The target is the Carrier domain-containing protein from Spirosoma.

Target sequence: MTNYERAFQKLQQFLSRTFTLPYSTIAAYQQLQGTLGLSEWEFTEAVVVLETHFGVVLPDEALTPRLTVGELCTLVSQQAGIPNR

Starting minibinder sequence: SSDDDVSPEEIIALEARFEALLDEFEATDDPARKREIMREVRRVIRRYGRAAERVWREAARRRRQ

Structure prediction before any mutation:
């Protein structure tokens, strides 16, 4: 599994467990704060979960209000390095 | 193991710090300051681990109404 796929799976588990979001509603194109409806605090919780799990720190300027699931996972993957060759 | 070493005094301080950051976040209209506050929250949680994450989540929950 790539780091992107690991990040996506981790984020799905967190969202499903914490906010009771069905897996079918969690797609890469959806905005965390927009379409999925996370508040700024809930968005911060999601970011912290991923940062803690992968041992990374995401750049503040990349964490925008319109950030999608896929974009967040891409940011995490980039900070964690290349998962496979 | 490292999150098990957070003292009751540190928990109280973390709660006070998160409440102050949340108060300032709600009081400011400056988007740059809002981003700084969120960065500081993440920095504190990363430093103190699961204990800080739990304290933050409780403080944030109280603000959701």
């Amino acid at each position: 599994m790539t780091n992107y796929e690991r990040a996506f799976q981790k984020l799905q588990q967190f969202l499903s467990r914490t906010f009771t979001l069905p897996y079918s509603t969690i797609a890469a194109y959806q905005q965390l704060q927009g379409t999925l409806g996370l508040s700024e605090w809930e968005f911060t919780e999601a970011v912290v979960v991923l940062e803690t799990h992968f041992g990374v720190v995401l750049p503040d300027e990349a964490l925008t209000p319109r950030l999608t699931v896929g974009e967040l996972c891409t940011l995490v993957s980039q900070q964690a390095g290349i998962p496979n060759r | 193991s490292s999150d098990d070493d957070v003292s009751p005094e540190e928990i109280i301080a973390l709660e006070a710090r998160f409440e102050a950051l949340l108060d300032e976040f709600e009081a400011t209209d400056d988007p740059a300051r809002k981003r700084e506050i969120m960065r500081e929250v993440r920095r504190v949680i990363r430093r103190y681990g699961r204990a800080a994450e739990r304290v933050w989540r409780e403080a944030a929950r109280r603000r959701r109404q």

All structures and binding effects described here, however plausible, were computed rather than measured.

## Mutant 1

The binder mutations p.Arg35Tyr and p.Arg57Val replaced arginines in helices 2 and 3, neither in steady contact with the target. The pair was predicted to weaken binding. The mutant could not be placed reliably on the target, so the cause remained unclear.

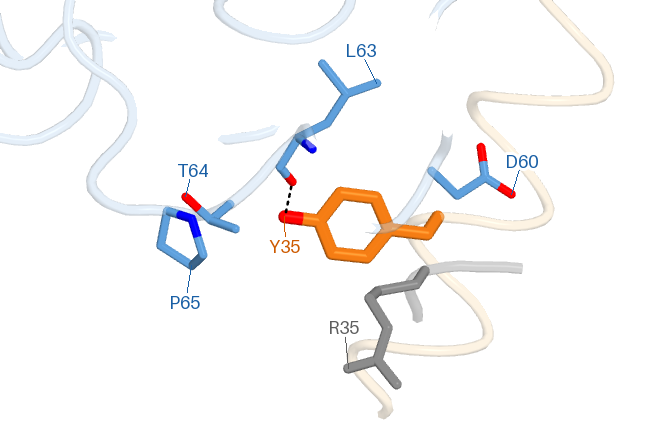
The p.Arg35Tyr site, with the old side chain gray, the new one orange, and target residues including Asp60 and Leu63 blue. In every panel, a dashed line is a polar contact in that particular model; the text follows the consensus of the predictions, so the two can differ.

## Mutant 2

With p.Leu22Arg and p.Arg64Ala, the binder gave up a helix 1 leucine lying against target Trp41 and a helix 3 arginine salt-bridged to target Glu45. Predicted binding stayed about the same, and the parent sequence was kept. No trustworthy pose emerged, making this weak evidence that either contact was dispensable.

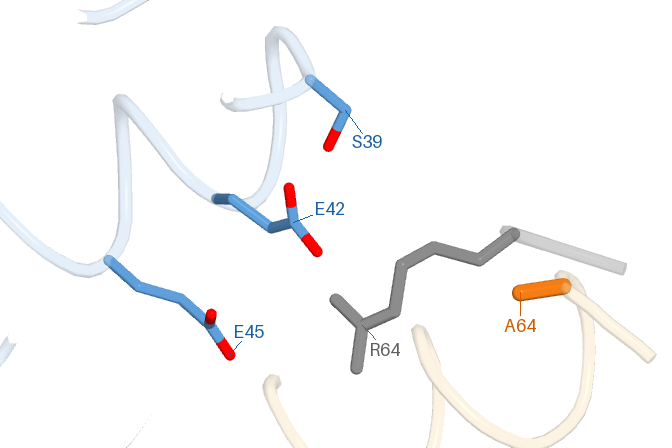
The p.Arg64Ala site, overlaid on the earlier pose, with target Ser39, Glu42 and Glu45.

## Mutant 3

Here p.Glu26Tyr changed a helix 1 residue that grazed target Trp41, and p.Ile45Met a helix 2 residue resting on target Val48. Together they were expected neither to help nor to hurt, and were not kept. Tyr26 packed against target Trp41, and Met45 against target Glu45 and Val48. Binder Arg46 gained a salt bridge to target Glu51, but target Glu45 lost its bridge to binder Arg64 and lay near the like-charged binder Glu53. Gains and losses may have cancelled.

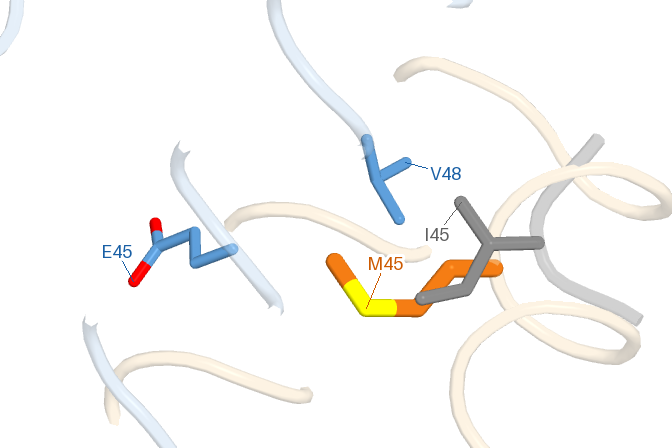
The p.Ile45Met site with target Glu45 and Val48.

## Mutant 4

This mutant combined p.Ile45Leu, at the contact with target Val48, and p.Arg63Trp, where helix 3 brushed target Trp41. Little change in binding was predicted, so the parent sequence stood. Leu45 retained its partner, Trp63 settled against target Trp41, and binder Trp56 hydrogen-bonded to the Trp41 backbone. The charge rearrangements of mutant 3 recurred, possibly offsetting the added contacts.

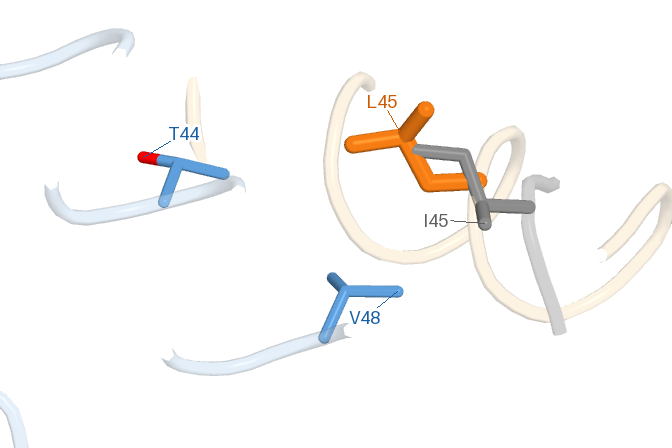
The p.Ile45Leu site with target Thr44 and Val48.

## Mutant 5

Before p.Phe25Pro and p.Arg46His, the helix 1 phenylalanine lay against target Glu40 and Trp41, and the helix 2 arginine against target Val57. Modelled binding was essentially unchanged, and neither mutation was adopted. Pro25 made no lasting contact, whereas His46 touched target Val57 and hydrogen-bonded to target Glu51, perhaps compensating for the lost ring.

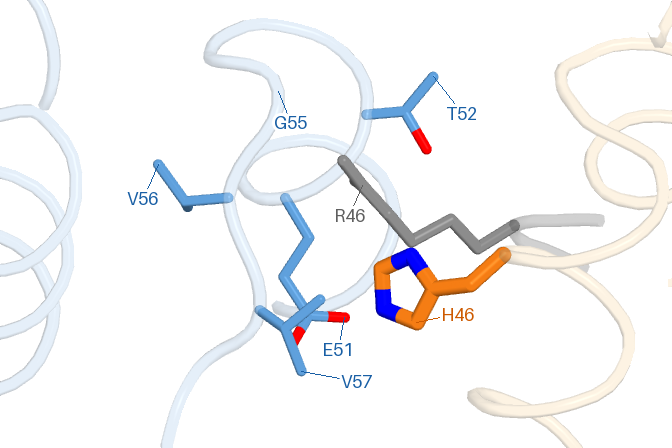
The p.Arg46His site with target residues including Glu51 and Val57.

## Mutant 6

In helix 2, p.Arg35Asn altered a residue with no steady partner, and p.Arg46Trp the contact with target Val57. The combination was expected to hurt. Without a dependable pose, contacts could not explain why.

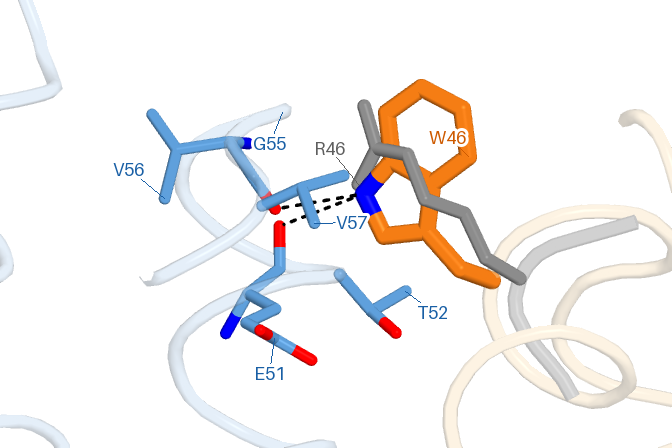
The p.Arg46Trp site with target residues including Glu51, Thr52 and Val57.

## Mutant 7

Both p.Leu22Ala and p.Glu26Leu lay near target Trp41, which the leucine packed against and the glutamate only skimmed. Their predicted effect was neutral, leaving the parent sequence in place. Ala22 still reached target Trp41, while Leu26 had no steady partner, suggesting that position 22 did not need a large side chain.

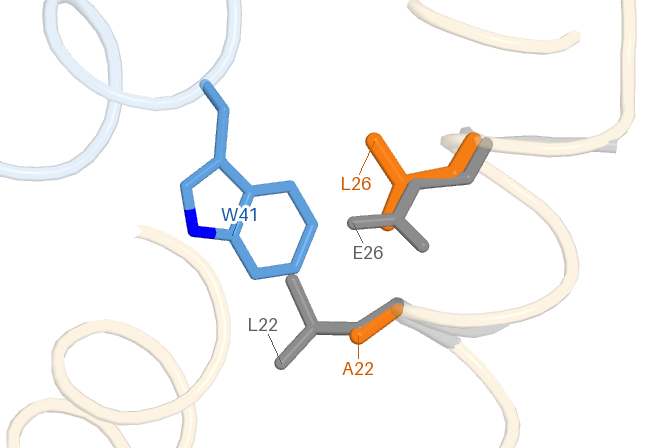
The p.Leu22Ala and p.Glu26Leu sites with target Trp41, the old binder overlaid on the new pose.

## Mutant 8

Next, p.Leu22Ala and p.Ile45Val shortened the side chains touching target Trp41 and Val48, respectively. This was predicted to strengthen binding greatly, and the mutant became the parent sequence. Both contacts survived, and in helix 3, Trp56 gained packing against target Val48 and Arg57 against target Val49. Smaller side chains may have let that helix sit more snugly. Mutant 7 had carried Ala22 without benefit, which hinted at a role for Val45, but neither mutation was tested alone.

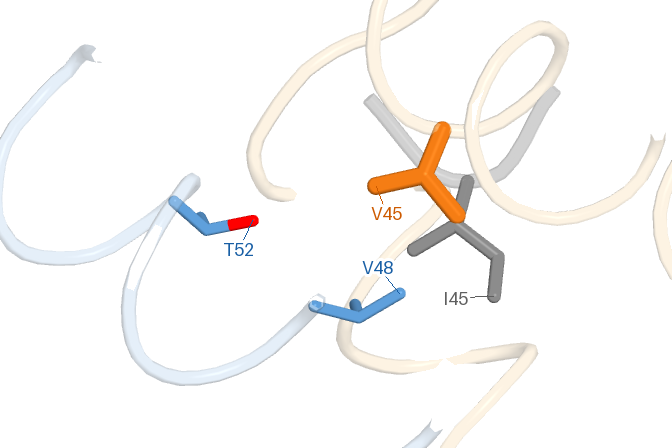
The p.Ile45Val site with target Val48 and Thr52.

## Mutant 9

The single mutation p.Glu53Ala trimmed a helix 3 glutamate that leaned on target Thr52 in the new parent sequence. Weaker binding was predicted. Ala53 had no stable contact, so the glutamate's reach probably mattered, even against this acidic target.

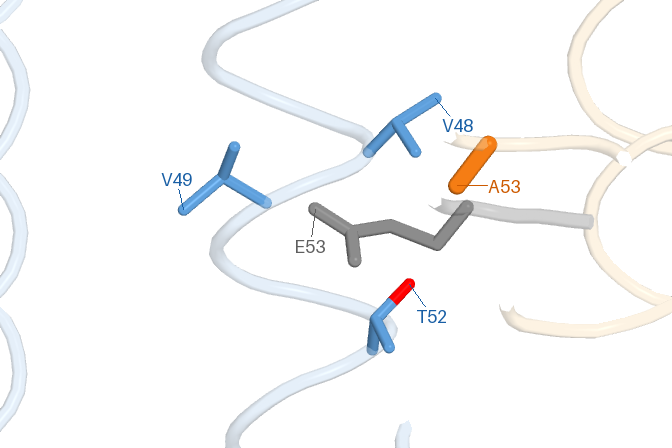
The p.Glu53Ala site with target Val48, Val49 and Thr52.

## Mutant 10

In p.Leu21Arg, a helix 1 leucine in glancing contact with target Trp41 was replaced, while p.Arg46Met removed the arginine on target Val57. These mutations were expected to hurt binding. Neither new residue held a contact, and binder Arg42 shifted its packing from target Val47 to Glu51. Losing the Val57 contact, which His46 had preserved, may have contributed, though the new charge at position 21 could also have been responsible.

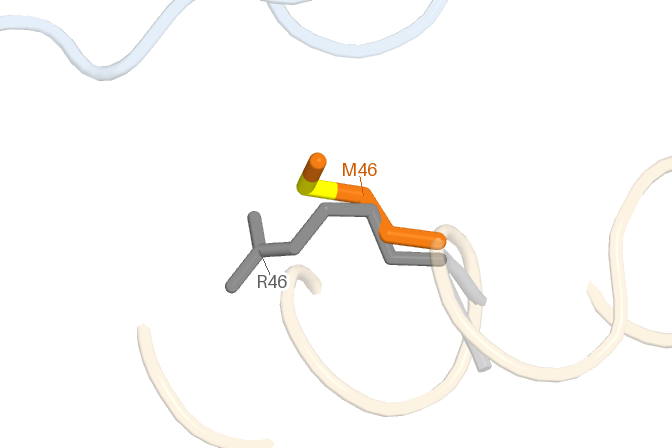
The p.Arg46Met site, the old binder overlaid on the new pose, with no target residue close enough to draw.

## Mutant 11

On its own, p.Trp56Phe reduced a helix 3 ring that touched target Trp41, Thr44, Glu45 and Val48. It was predicted to strengthen binding by a large margin and entered the parent sequence. Phe56 kept the same partners, and binder Met38 additionally reached target Phe43. The smaller aromatic ring probably fitted this face of the target helix better, although the contacts alone hardly explained so large an effect.

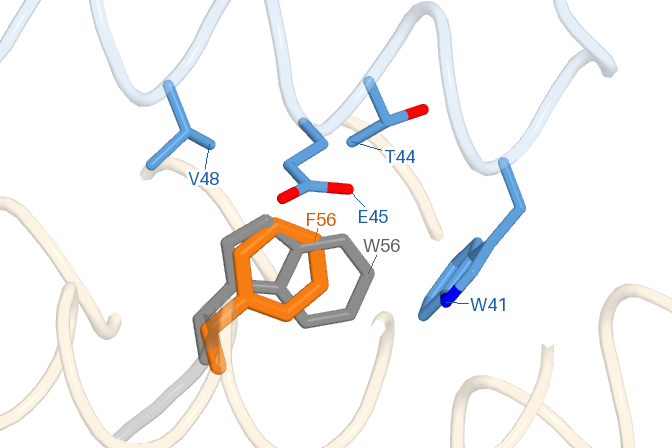
The p.Trp56Phe site with target Trp41, Thr44, Glu45 and Val48.

## Mutant 12

Two leucines came in through p.Met38Leu and p.Arg57Leu. Met38, in helix 2, had touched target Phe43, Thr44, Val47 and Leu63. Arg57 had packed against target Phe14, Glu45 and Val49, with a hydrogen bond to target Thr18 and a salt bridge to Glu45. The pair was expected to help, and both joined the parent sequence.

Leu38 lay against target Trp41 and Thr44, and Leu57 against target Glu45 and Val49. Binder Arg42 and Ala60 picked up target Thr44 and Glu45, respectively, while other contacts disappeared, including a salt bridge from binder Lys34 to target Glu40. Given those losses, the reason was uncertain, but leucines may cost less to hold still than the more flexible residues they replaced.

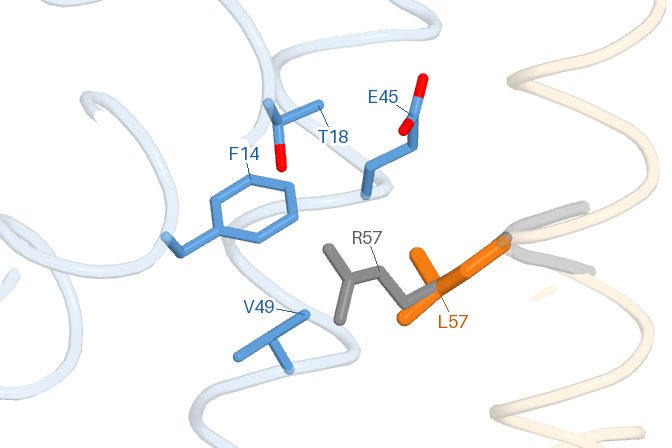
The p.Arg57Leu site with target Phe14, Thr18, Glu45 and Val49.

## Mutant 13

The mutation p.Ser1Asn changed the binder's N-terminal residue, which had no steady partner, and p.Arg50Lys a helix 3 residue that just reached target Thr52. Predicted binding hardly moved, and neither was retained. Asn1 stayed free and Lys50 remained marginal, consistent with mild substitutions outside the core.

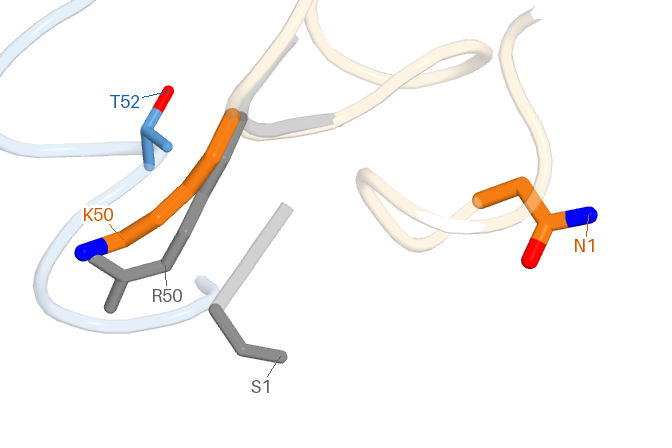
The p.Arg50Lys and p.Ser1Asn sites, with target Thr52.

## Mutant 14

With p.Phe56Leu, the ring against target Trp41, Glu45 and Val48 was removed, while p.Leu57Met lengthened the residue on target Glu45 and Val49. No appreciable effect on binding was expected, and the parent sequence stayed. Leu56 kept only target Val48, and binder Ala60 lost target Glu45, but Met57 added target Phe14. Its longer reach may have balanced the losses.

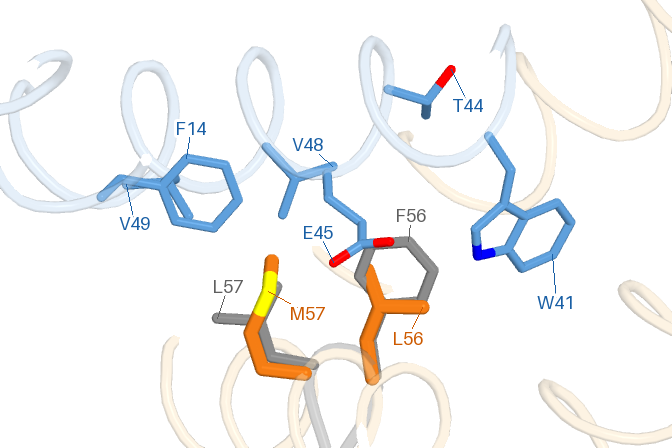
The p.Leu57Met and p.Phe56Leu sites with target residues including Phe14, Trp41, Val48 and Val49.

## Mutant 15

This mutant paired p.Arg39Ile, at the helix 2 contact with target Asp60, and p.Leu57Ala, at the contact with target Glu45 and Val49. It was predicted to weaken binding. Ile39 still touched Asp60 and binder Arg42 gained target Leu63, but Ala57 lost both partners. Lost packing was a plausible cause, as was removing a positive charge beside the target aspartate.

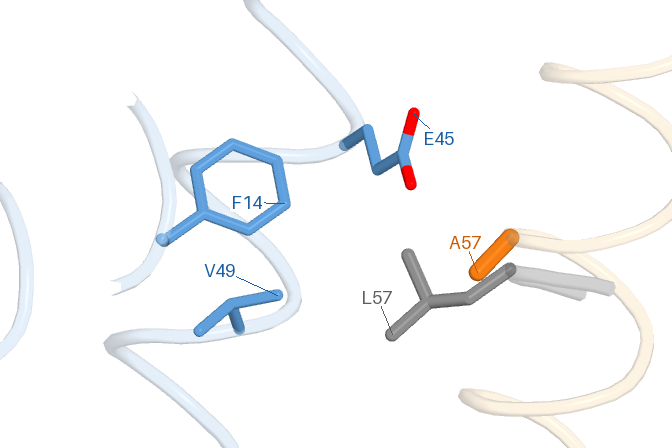
The p.Leu57Ala site with target Phe14, Glu45 and Val49.

## Mutant 16

Here p.Leu38Ala shortened the residue on target Trp41 and Thr44, and p.Ala60Ser added a hydroxyl where helix 3 met target Glu45. Computed binding remained similar, and neither was carried forward. Ala38 kept only target Thr44, which also gained binder Val41 and lost binder Arg42. Ser60 retained its partner and hydrogen-bonded to target Trp41, possibly making up for the missing leucine.

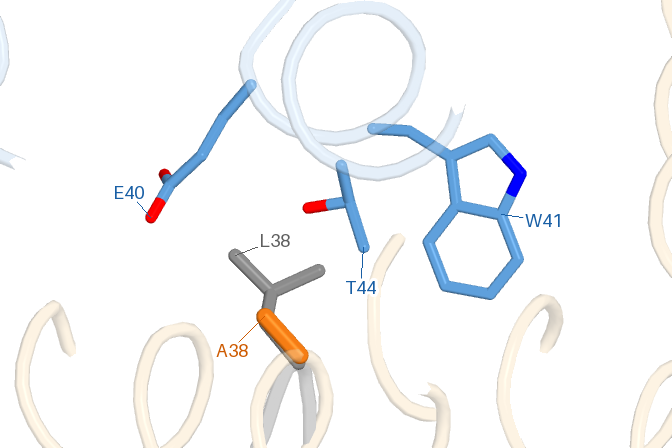
The p.Leu38Ala site with target Glu40, Trp41 and Thr44.

## The resulting design

Mutant 12 was the best overall, with far stronger predicted binding than the starting design. It carried p.Leu22Ala, p.Met38Leu, p.Ile45Val, p.Trp56Phe and p.Arg57Leu.

Final sequence: SSDDDVSPEEIIALEARFEALADEFEATDDPARKREILREVRRVVRRYGRAAERVFLEAARRRRQ

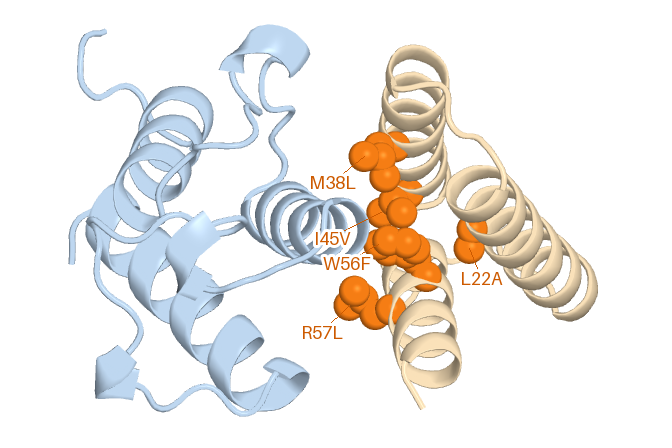
The whole final complex, with the target pale blue, the binder pale orange, and side chains that differ from the start as orange spheres.

## What the predictions favored

The predictions favored compact nonpolar side chains against the target helix bearing Trp41, Thr44, Glu45, Val48 and Val49. The clearest preference was for phenylalanine over tryptophan at binder position 56. Binder Ala22 with Val45, and Leu38 with Leu57, were favored as pairs. Binder Phe25 and Val41 also covered target Trp41, whereas mutants adding aromatics at binder positions 26 or 63 brought no net gain.

Around this core, the favored binder kept long, charged residues. Its Arg42 formed salt bridges with target Glu51 and Asp60 and a hydrogen bond to the target Leu58 backbone, although it was never mutated. Binder Arg39, Arg46, Glu53 and Arg64 met target Asp60, Val57, Thr52 and Glu45, respectively.

Smaller was not always better, since the predictions disfavored alanine at binder position 53. On the less certain evidence of paired mutations, they also argued against alanine at 57 with isoleucine at 39, and against tryptophan or methionine at 46. Both mutants replacing binder Arg35 fared worse for unexplained reasons. Overall, they favored trimming bulk in the core while keeping enough reach to hold the contacts at its edges.